# Minibinder mutations against an ADF-H domain-containing protein

The target is an ADF-H domain-containing protein.

Target sequence: MTSNNMCDIKDDVKDALKEFRFRKNPKNAALLLKVDREKQKICVDELIENVQIEELQDIIPEHEPRYIIYTYKMEHSDGRISYPMCFIFYTPSNIQMELQVLYAGMKLVLQREAGLTRVYEVRELEELTEDWLKEKLSR

Starting binder: NSERSEVEKYIRLAEILIRAARLARDRDGEDFDADIEEFERLLKELRENGDEETLQKAREAIQKFVRKLMRFNQ

Co-folded model of the target and the binder:
Amino acid sequence: MTSNNMCDIKDDVKDALKEFRFRKNPKNAALLLKVDREKQKICVDELIENVQIEELQDIIPEHEPRYIIYTYKMEHSDGRISYPMCFIFYTPSNIQMELQVLYAGMKLVLQREAGLTRVYEVRELEELTEDWLKEKLSR
Amino acid sequence: NSERSEVEKYIRLAEILIRAARLARDRDGEDFDADIEEFERLLKELRENGDEETLQKAREAIQKFVRKLMRFNQ
Repeated sequence: MTSNNMCDIKDDVKDALKEFRFRKNPKNAALLLKVDREKQKICVDELIENVQIEELQDIIPEHEPRYIIYTYKMEHSDGRISYPMCFIFYTPSNIQMELQVLYAGMKLVLQREAGLTRVYEVRELEELTEDWLKEKLSR
Repeated sequence: NSERSEVEKYIRLAEILIRAARLARDRDGEDFDADIEEFERLLKELRENGDEETLQKAREAIQKFVRKLMRFNQ
């Protein structure tokens, strides 16, 4: 067994991603992930069920980056309901270089592990609104 | 001793960025080979001689590369 097969994404994070992705009864929900600065590893911050995207503005610390995996309960004009899942990177503008590097450098690894192609970035928590998300999803 | 701690920090940051660059190259086929080579040389310099000149060089290269990597992911 070679050491080169070690993954930066720990098994508990992989399990959380899998459980979040394959929930049987999806609703508006967020999986928050962060980087532990001392260990330089991604860890689960919080799983929040039944949360509107605007509520994240009060939950996420304003000066700390986060990876956000958000499931949006989308009601279509024809009455269909779908649950698009998005990877949102909150990256505040004025943070230490170490934080910038850690989050930028680990984003692709996490994005790949999550298997998500809807990837969005925001610099301010105030951008996290339903109108913003609908606009991003329409593109 | 504080220089050694700072050198170890930049080594770890450079290693993270090299890994990110390899993933970006494999996914999108962009030319990151020169950047990876630059950081591999910086890692060797940091491990051998972590003076302030080498630390400043590493800091500048890291900042430049973070900006390149972020634009590539958008």

Every structure and binding outcome here comes from prediction, and nothing has been measured.

## 1. Binder position 74

This candidate puts asparagine in place of Gln74, a loop residue that only grazes target Glu121. The predicted binding verdict for Asn74 is steady, so the starting design remains the incumbent. The shorter amide makes the same glancing contact, which probably contributes little.

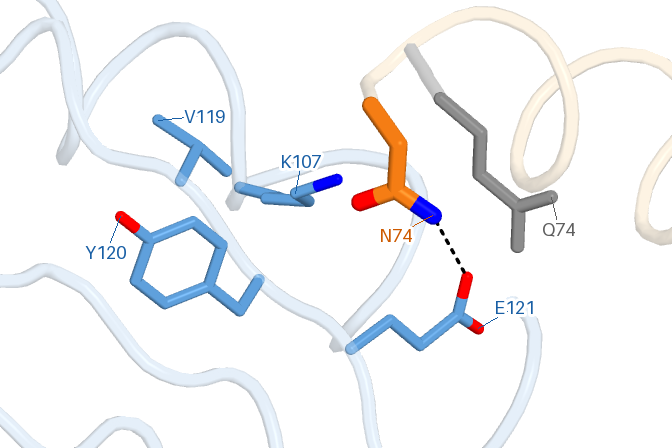
Asparagine (orange) in place of binder Gln74 (gray), with target Lys107, Val119 and Glu121 in blue. Throughout, dashed lines are the polar contacts of just the one model drawn; some don't hold up in repeat predictions, and the text doesn't count them.

## 2. Binder positions 23 and 70

Alanine goes in place of Leu23, which rests against target Leu108 and Val109 from helix 1, and arginine in place of Met70, which meets target Phe89 and Ala104 from helix 3. The expected effect on affinity is beneficial, and both mutations are kept.

Ala23 touches target Cys7. Arg70 forms a salt bridge with target Glu121 and a backbone hydrogen bond with target Lys107, and lies against the target's Thr91 and like-charged Arg123. Binder Leu69 also gains contact with target Ala104. The new polar bonds may help, but neither mutation is tested alone.

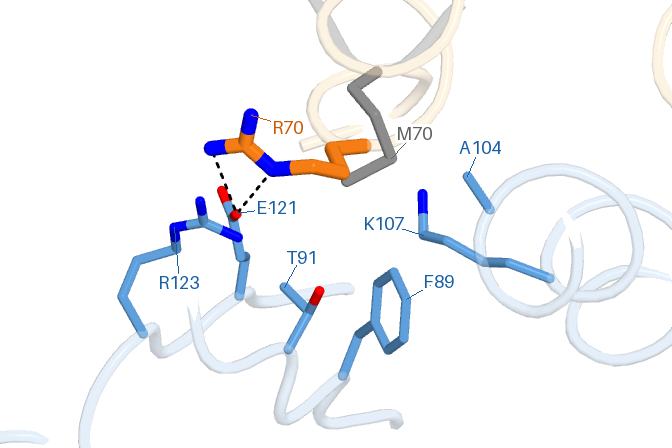
Arginine in place of binder Met70, with target Phe89, Thr91, Lys107, Glu121 and Arg123.

## 3. Binder positions 3 and 69

The candidate has arginine in place of Glu3, which has no lasting target contact, and phenylalanine in place of Leu69, which touches target Ala104, Lys107 and Leu108 from helix 3. Evaluated computationally, the pair hurts binding badly and is dropped. No reliable complex emerges. The ring may be too bulky beside target Ala104, though Arg3 could also contribute.

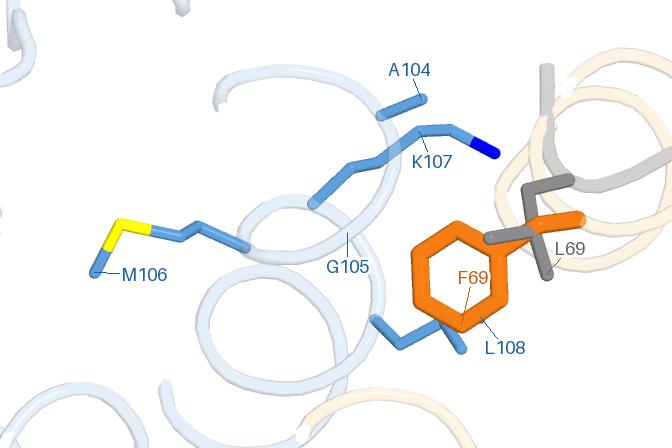
Phenylalanine in place of binder Leu69, overlaid on the incumbent's pose beside target Ala104, Gly105 and Leu108.

## 4. Binder positions 10, 13 and 28

Phenylalanine goes in place of Tyr10, valine in place of Leu13 and glycine in place of Asp28. On helix 1, Tyr10 touches target Met97, and Leu13 covers target Met97, Glu98 and Val101. Loop residue Asp28 forms a salt bridge with target Arg112.

For this binder, predicted association is strongly disfavored relative to the incumbent, which stays. Its placement is too uncertain to read contacts from. Valine may fall short of the patch that leucine covers, but the mutations cannot be separated.

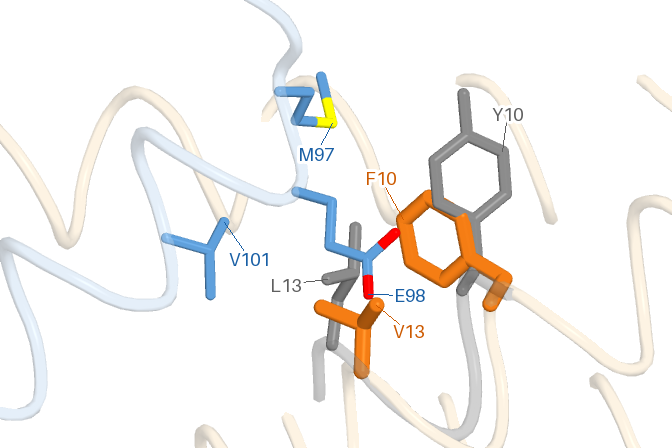
Valine in place of binder Leu13 and phenylalanine in place of Tyr10, overlaid on the incumbent's pose by target Met97, Glu98 and Val101.

## 5. Binder position 73

Glycine goes in place of Asn73, a loop residue that brushes target Gln111 and Val119. The computed binding verdict for Gly73 is improved, and it carries forward. Its contacts remain faint, and binder Arg70 no longer rests on target Arg123, so the contacts offer no clear explanation. Glycine's backbone freedom may let the tail settle more easily.

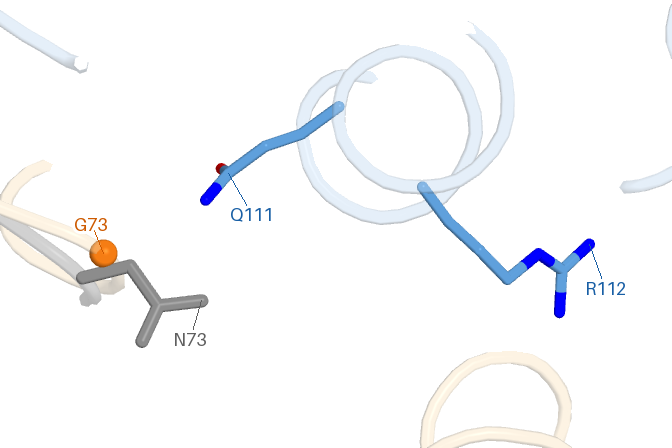
Glycine in place of binder Asn73, with target Gln111 and Arg112.

## 6. Binder positions 24, 27 and 72

This candidate has asparagine in place of Ala24, tyrosine in place of Arg27 and leucine in place of Phe72. Ala24, on helix 1, hardly reaches target Leu108 and Arg112. In the loops, Arg27 sits near the like-charged target Arg112, while Phe72 touches target Leu108 and makes a backbone hydrogen bond to target Lys107. The modelled effect on affinity is beneficial, and all three are kept.

Asn24 hydrogen bonds to target Arg112, both Asn24 and Tyr27 lie against target Leu108, and Leu72 preserves the phenylalanine's contacts. Trading charge repulsion for a hydrogen bond is a plausible reason, though the gain belongs to the set.

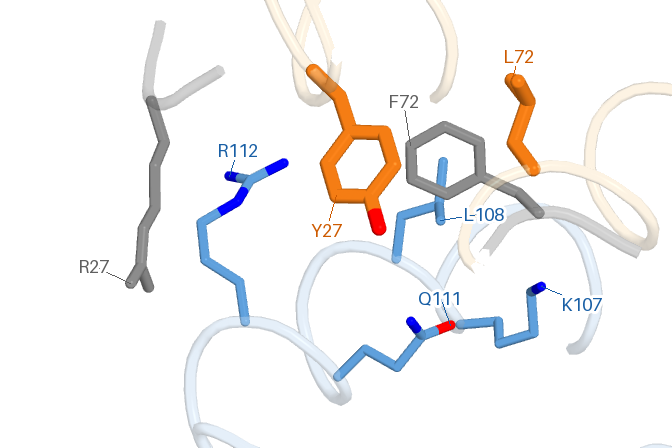
Leucine in place of binder Phe72 and tyrosine in place of Arg27, with target Lys107, Leu108 and Arg112.

## 7. Binder position 13

Tyrosine goes in place of Leu13, which covers Met97, Glu98 and Val101 on a target helix. In the computed evaluation, Tyr13 neither helps nor hurts binding, so leucine stays. The ring covers the same residues, and binder Tyr27 gains contact with target Arg112. This site appears to have room for a larger side chain.

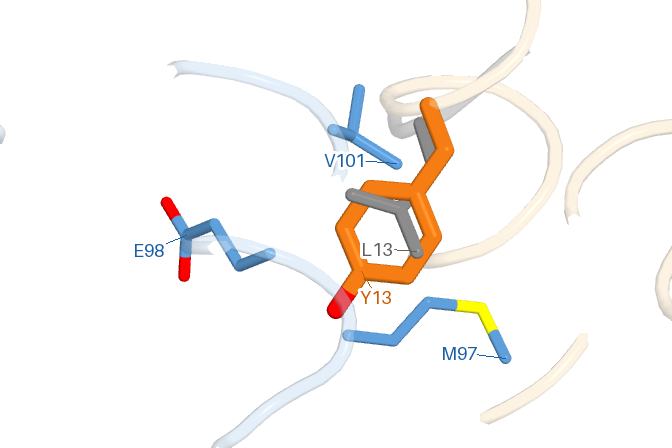
Tyrosine in place of binder Leu13, with target Met97, Glu98 and Val101.

## 8. Binder position 19

The mutation is lysine in place of Arg19, which hydrogen bonds to target Gln40 from helix 1. With Lys19, predicted association is on par with the incumbent, which is retained. Lysine keeps the charge but makes no persistent contact, suggesting that the hydrogen bond matters little.

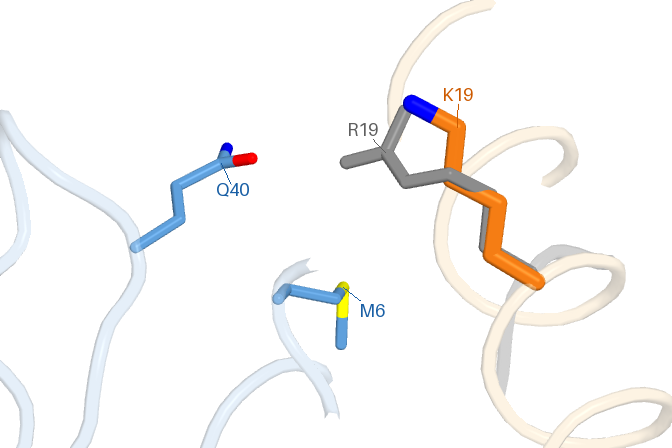
Lysine in place of binder Arg19, with target Met6 and Gln40.

## 9. Binder positions 24, 27 and 69

Glutamate goes in place of both Asn24 and Leu69, and phenylalanine in place of Tyr27. Asn24 bonds to target Arg112 and shares target Leu108 with Tyr27. Leu69 sits on target Ala104, with a backbone hydrogen bond to target Lys107.

The predicted binding verdict is much worsened, and the incumbent stands. The candidate finds no dependable binding position. Burying a charge against target Ala104 is a likely cost, though it is not isolated here.

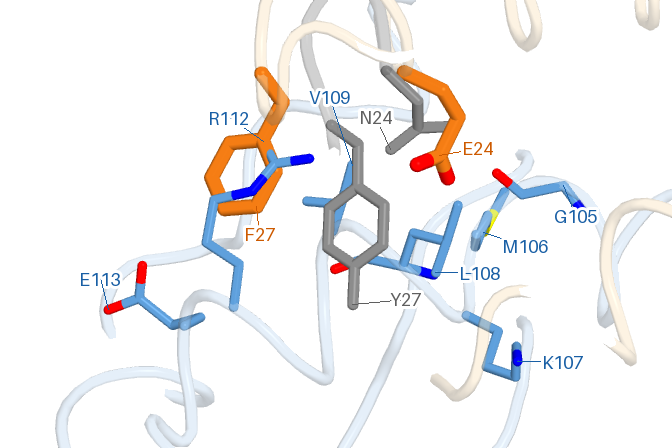
Glutamate in place of binder Asn24 and phenylalanine in place of Tyr27, overlaid on the incumbent's pose near target Leu108, Val109 and Arg112.

## 10. Binder positions 27 and 69

The candidate has arginine in place of Tyr27, which touches target Leu108, and phenylalanine in place of Leu69, which rests on target Ala104. The expected effect on affinity is severely detrimental, and neither is kept.

Arg27 again brings positive charge near target Arg112. Phe69 meets target Ala104 and Gly105 but lacks the backbone hydrogen bond to target Lys107. Repulsion and a ring that displaces the backbone could both contribute.

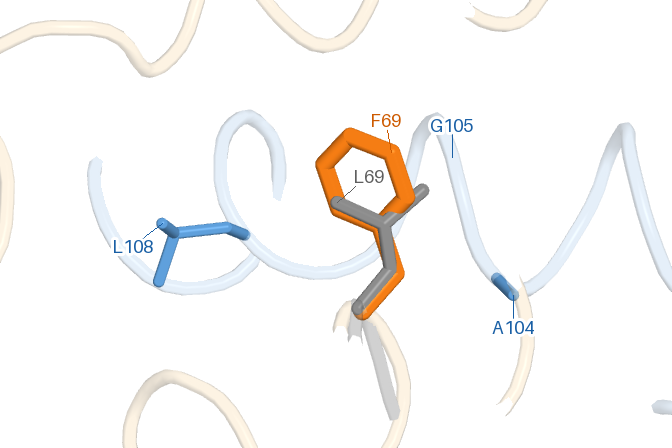
Phenylalanine in place of binder Leu69, with target Ala104, Gly105 and Leu108.

## 11. Binder position 69

Glycine goes in place of Leu69, the partner of target Ala104 and Lys107. When binding is modelled, Gly69 hurts it greatly, so leucine stays. The backbone hydrogen bond survives, but the packing against target Ala104 disappears, and binder Gln63 loses target Met97. This lone mutation suggests that the leucine side chain itself matters, by filling space, stabilizing helix 3, or both.

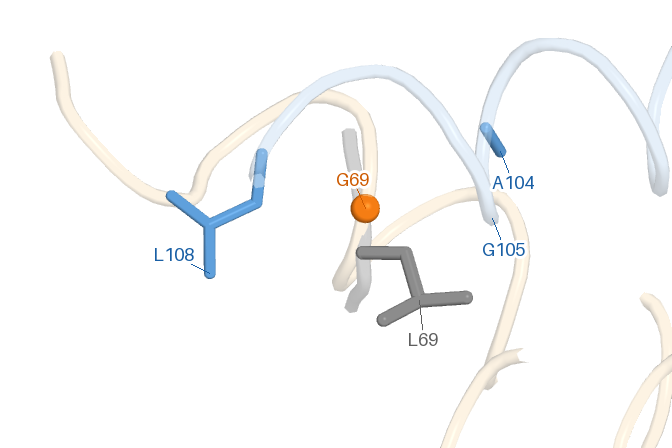
Glycine in place of binder Leu69, with target Ala104, Gly105 and Leu108.

## 12. Binder positions 17 and 70

Tryptophan goes in place of Leu17, which meets target Val101 from helix 1, and alanine in place of Arg70, the salt-bridge partner of target Glu121. For this pair, computed association is heavily disfavored relative to the incumbent, and both are dropped.

Trp17 still touches target Val101, but binder Leu13 loses that contact and binder Leu69 loses its bond to target Lys107. Ala70 gives up the salt bridge and touches target Phe89. The large indole may wedge the surfaces apart, although alanine's share is unknown.

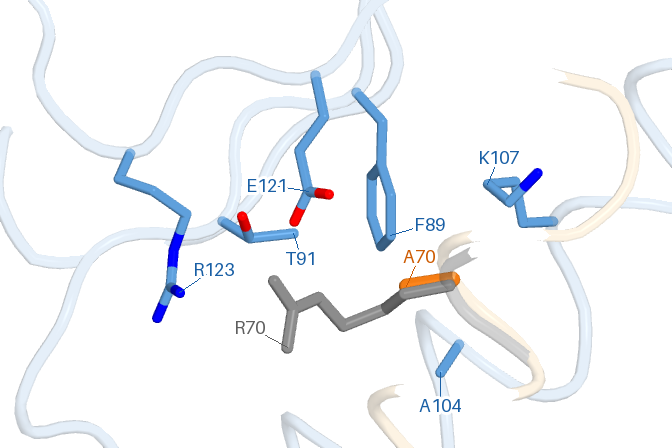
Alanine in place of binder Arg70, with target Phe89, Lys107, Glu121 and Arg123.

## 13. Binder position 70

The mutation is glutamate in place of Arg70, which pairs with target Glu121 while lying near target Arg123. The modelled binding verdict for Glu70 is steady, and arginine stays.

Glu70 forms a salt bridge with target Arg123 instead, touches target Phe89 and keeps the backbone bond to target Lys107. The target offers both charges here, so either side chain probably gets a similar balance of attraction and repulsion.

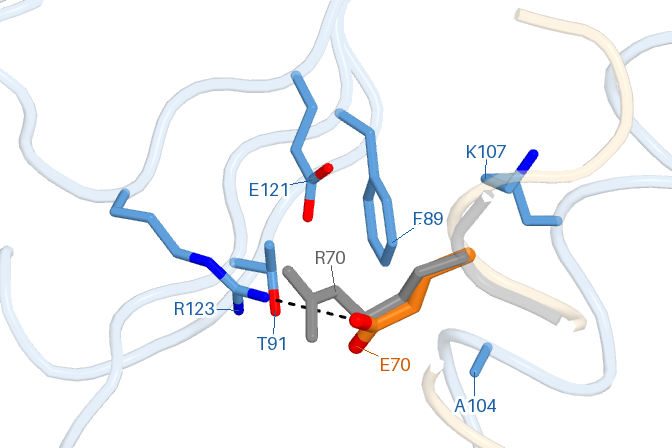
Glutamate in place of binder Arg70, with target Phe89, Lys107, Glu121 and Arg123.

## 14. Binder positions 13, 28 and 62

Tyrosine goes in place of both Leu13 and Asp28, and valine in place of Ile62. Leu13 covers target Met97, Glu98 and Val101, Asp28 by now has no stable contact, and Ile62 touches target Met97 from helix 3. The predicted effect on affinity is beneficial, and this candidate becomes the incumbent.

Tyr13 and Val62 keep their predecessors' partners, while Tyr28 adds packing against target Leu108. Target Arg112 gains a backbone hydrogen bond with binder Ala23 and contact with binder Tyr27. Since Tyr13 alone is neutral, Tyr28 is a plausible but unproven source of the gain.

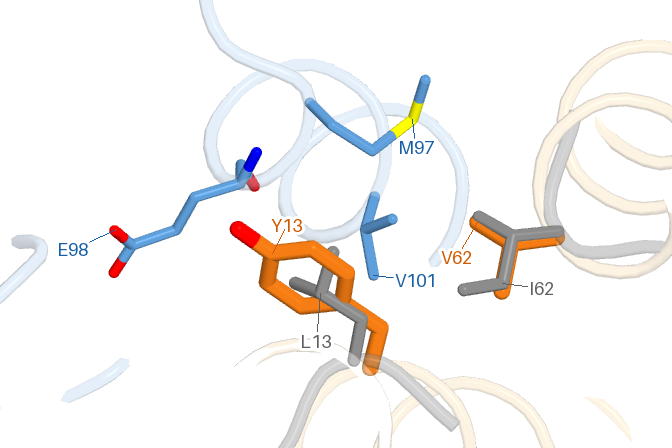
Tyrosine in place of binder Leu13 and valine in place of Ile62, with target Met97, Glu98 and Val101.

## 15. Binder position 17

Tyrosine goes in place of Leu17, which lies against target Val101. Evaluated computationally, Tyr17 hurts binding sharply and is discarded. It still touches the same valine, so the contacts do not explain the loss. Together with the tryptophan candidate, it suggests that large rings fit poorly here.

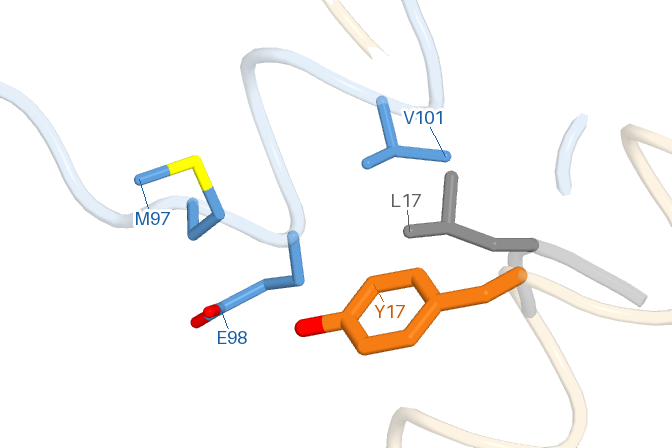
Tyrosine in place of binder Leu17 near target Met97, Glu98 and Val101, with the incumbent overlaid on the candidate's pose.

## 16. Binder positions 12, 66 and 72

The candidate has glutamine in place of Arg12, arginine in place of Val66 and alanine in place of Leu72. Arg12 skims target Glu98, Val66 on helix 3 sits against target Gln100 and Val101, and Leu72 contacts target Lys107 and Leu108.

Association is expected to be strongly disfavored relative to the incumbent, which stays. No trustworthy bound arrangement results. A long, charged residue in valine's compact site is a reasonable suspect, but trimming Leu72 could also cost packing.

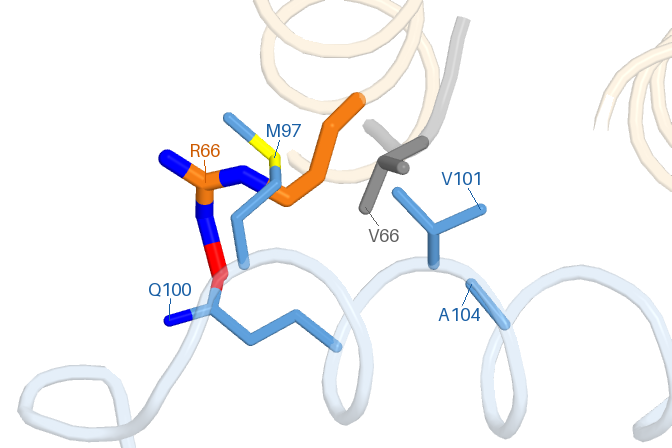
Arginine in place of binder Val66, with target Met97, Gln100, Val101 and Ala104.

## 17. Binder positions 2, 13 and 24

Proline goes in place of Ser2, leucine in place of Tyr13 and alanine in place of Asn24, all on helix 1. Ser2 has no regular partner, Tyr13 covers target Met97, Glu98 and Val101, and Asn24 engages target Leu108 and Arg112. The computed binding verdict is greatly worsened, and none is kept.

Leu13 misses target Met97, Ala24 only grazes target Leu108, and the hydrogen bonds from binder positions 23 and 24 to target Arg112 vanish. Leucine serves well at position 13 in earlier designs, so losing Asn24 may matter more, though Pro2 could affect the helix without touching the target.

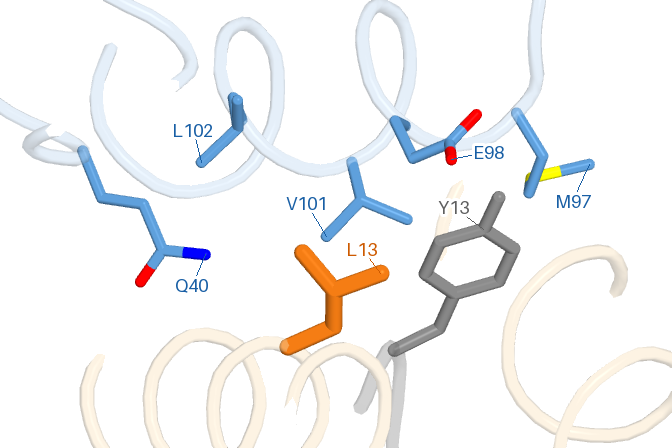
Leucine in place of binder Tyr13, with target Met97, Glu98, Val101 and Leu102.

## 18. Binder positions 24 and 27

Phenylalanine goes in place of Asn24, which touches target Leu108 and bonds to target Arg112, and arginine in place of Tyr27, which leans on that same arginine. The expected effect on affinity is detrimental, and the incumbent stands.

Phe24 touches target Cys7, Leu108 and Val109. Arg27 bonds to the backbone of target Cys7 and forms a salt bridge with target Asp8. These gains apparently fail to offset the lost contacts with target Arg112 and the lost bond from binder Leu69 to target Lys107.

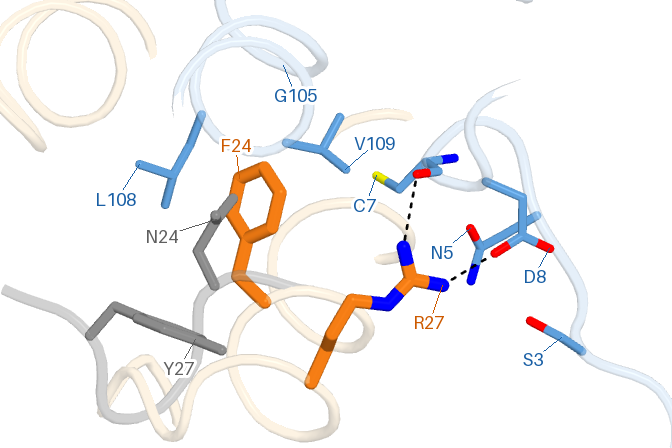
Phenylalanine in place of binder Asn24 and arginine in place of Tyr27, with target Cys7, Asp8, Leu108 and Val109.

## The final design

Candidate 14 is the best overall and is predicted to bind far better than the starting design. It combines its own mutations with those of candidates 2, 5 and 6.

Final binder: NSERSEVEKYIRYAEILIRAARANRDYYGEDFDADIEEFERLLKELRENGDEETLQKAREAVQKFVRKLRRLGQ

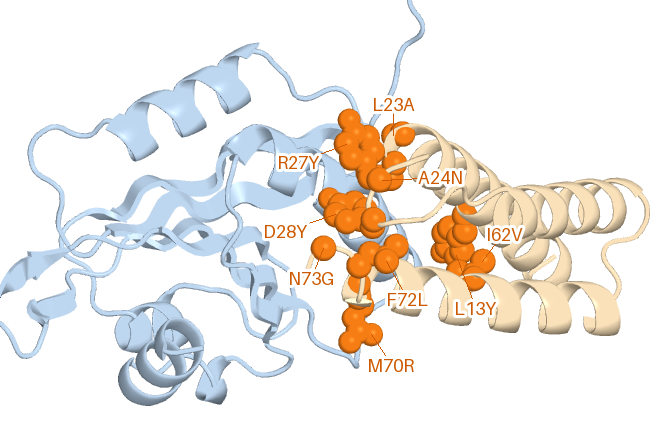
The final complex, with the target in pale blue, the binder in pale orange and side chains that differ from the start as orange spheres.

## What this target wants from a binder

The predictions favor compact aliphatic side chains against the target's helical surface at Val101 and Ala104. Binder Leu17 and Leu69 have the clearest support, while the case for Val66 rests on a combined change. Binder position 13, over target Met97 and Glu98, accepts leucine or tyrosine.

Around target Leu108 and Arg112, the favored designs combine hydrogen bonding and packing through binder Ala23, Asn24, Tyr27 and Tyr28, although none is tested alone. Binder residues 69, 70 and 72 make backbone hydrogen bonds to target Lys107. Position 70 tolerates either charge, and glycine is preferred to asparagine at 73.

The predictions argue against tyrosine at binder position 17 and glycine at 69. Less directly, they discourage tryptophan at 17, phenylalanine or glutamate at 69, arginine at 27 or 66, and giving up the hydrogen bonds to target Arg112.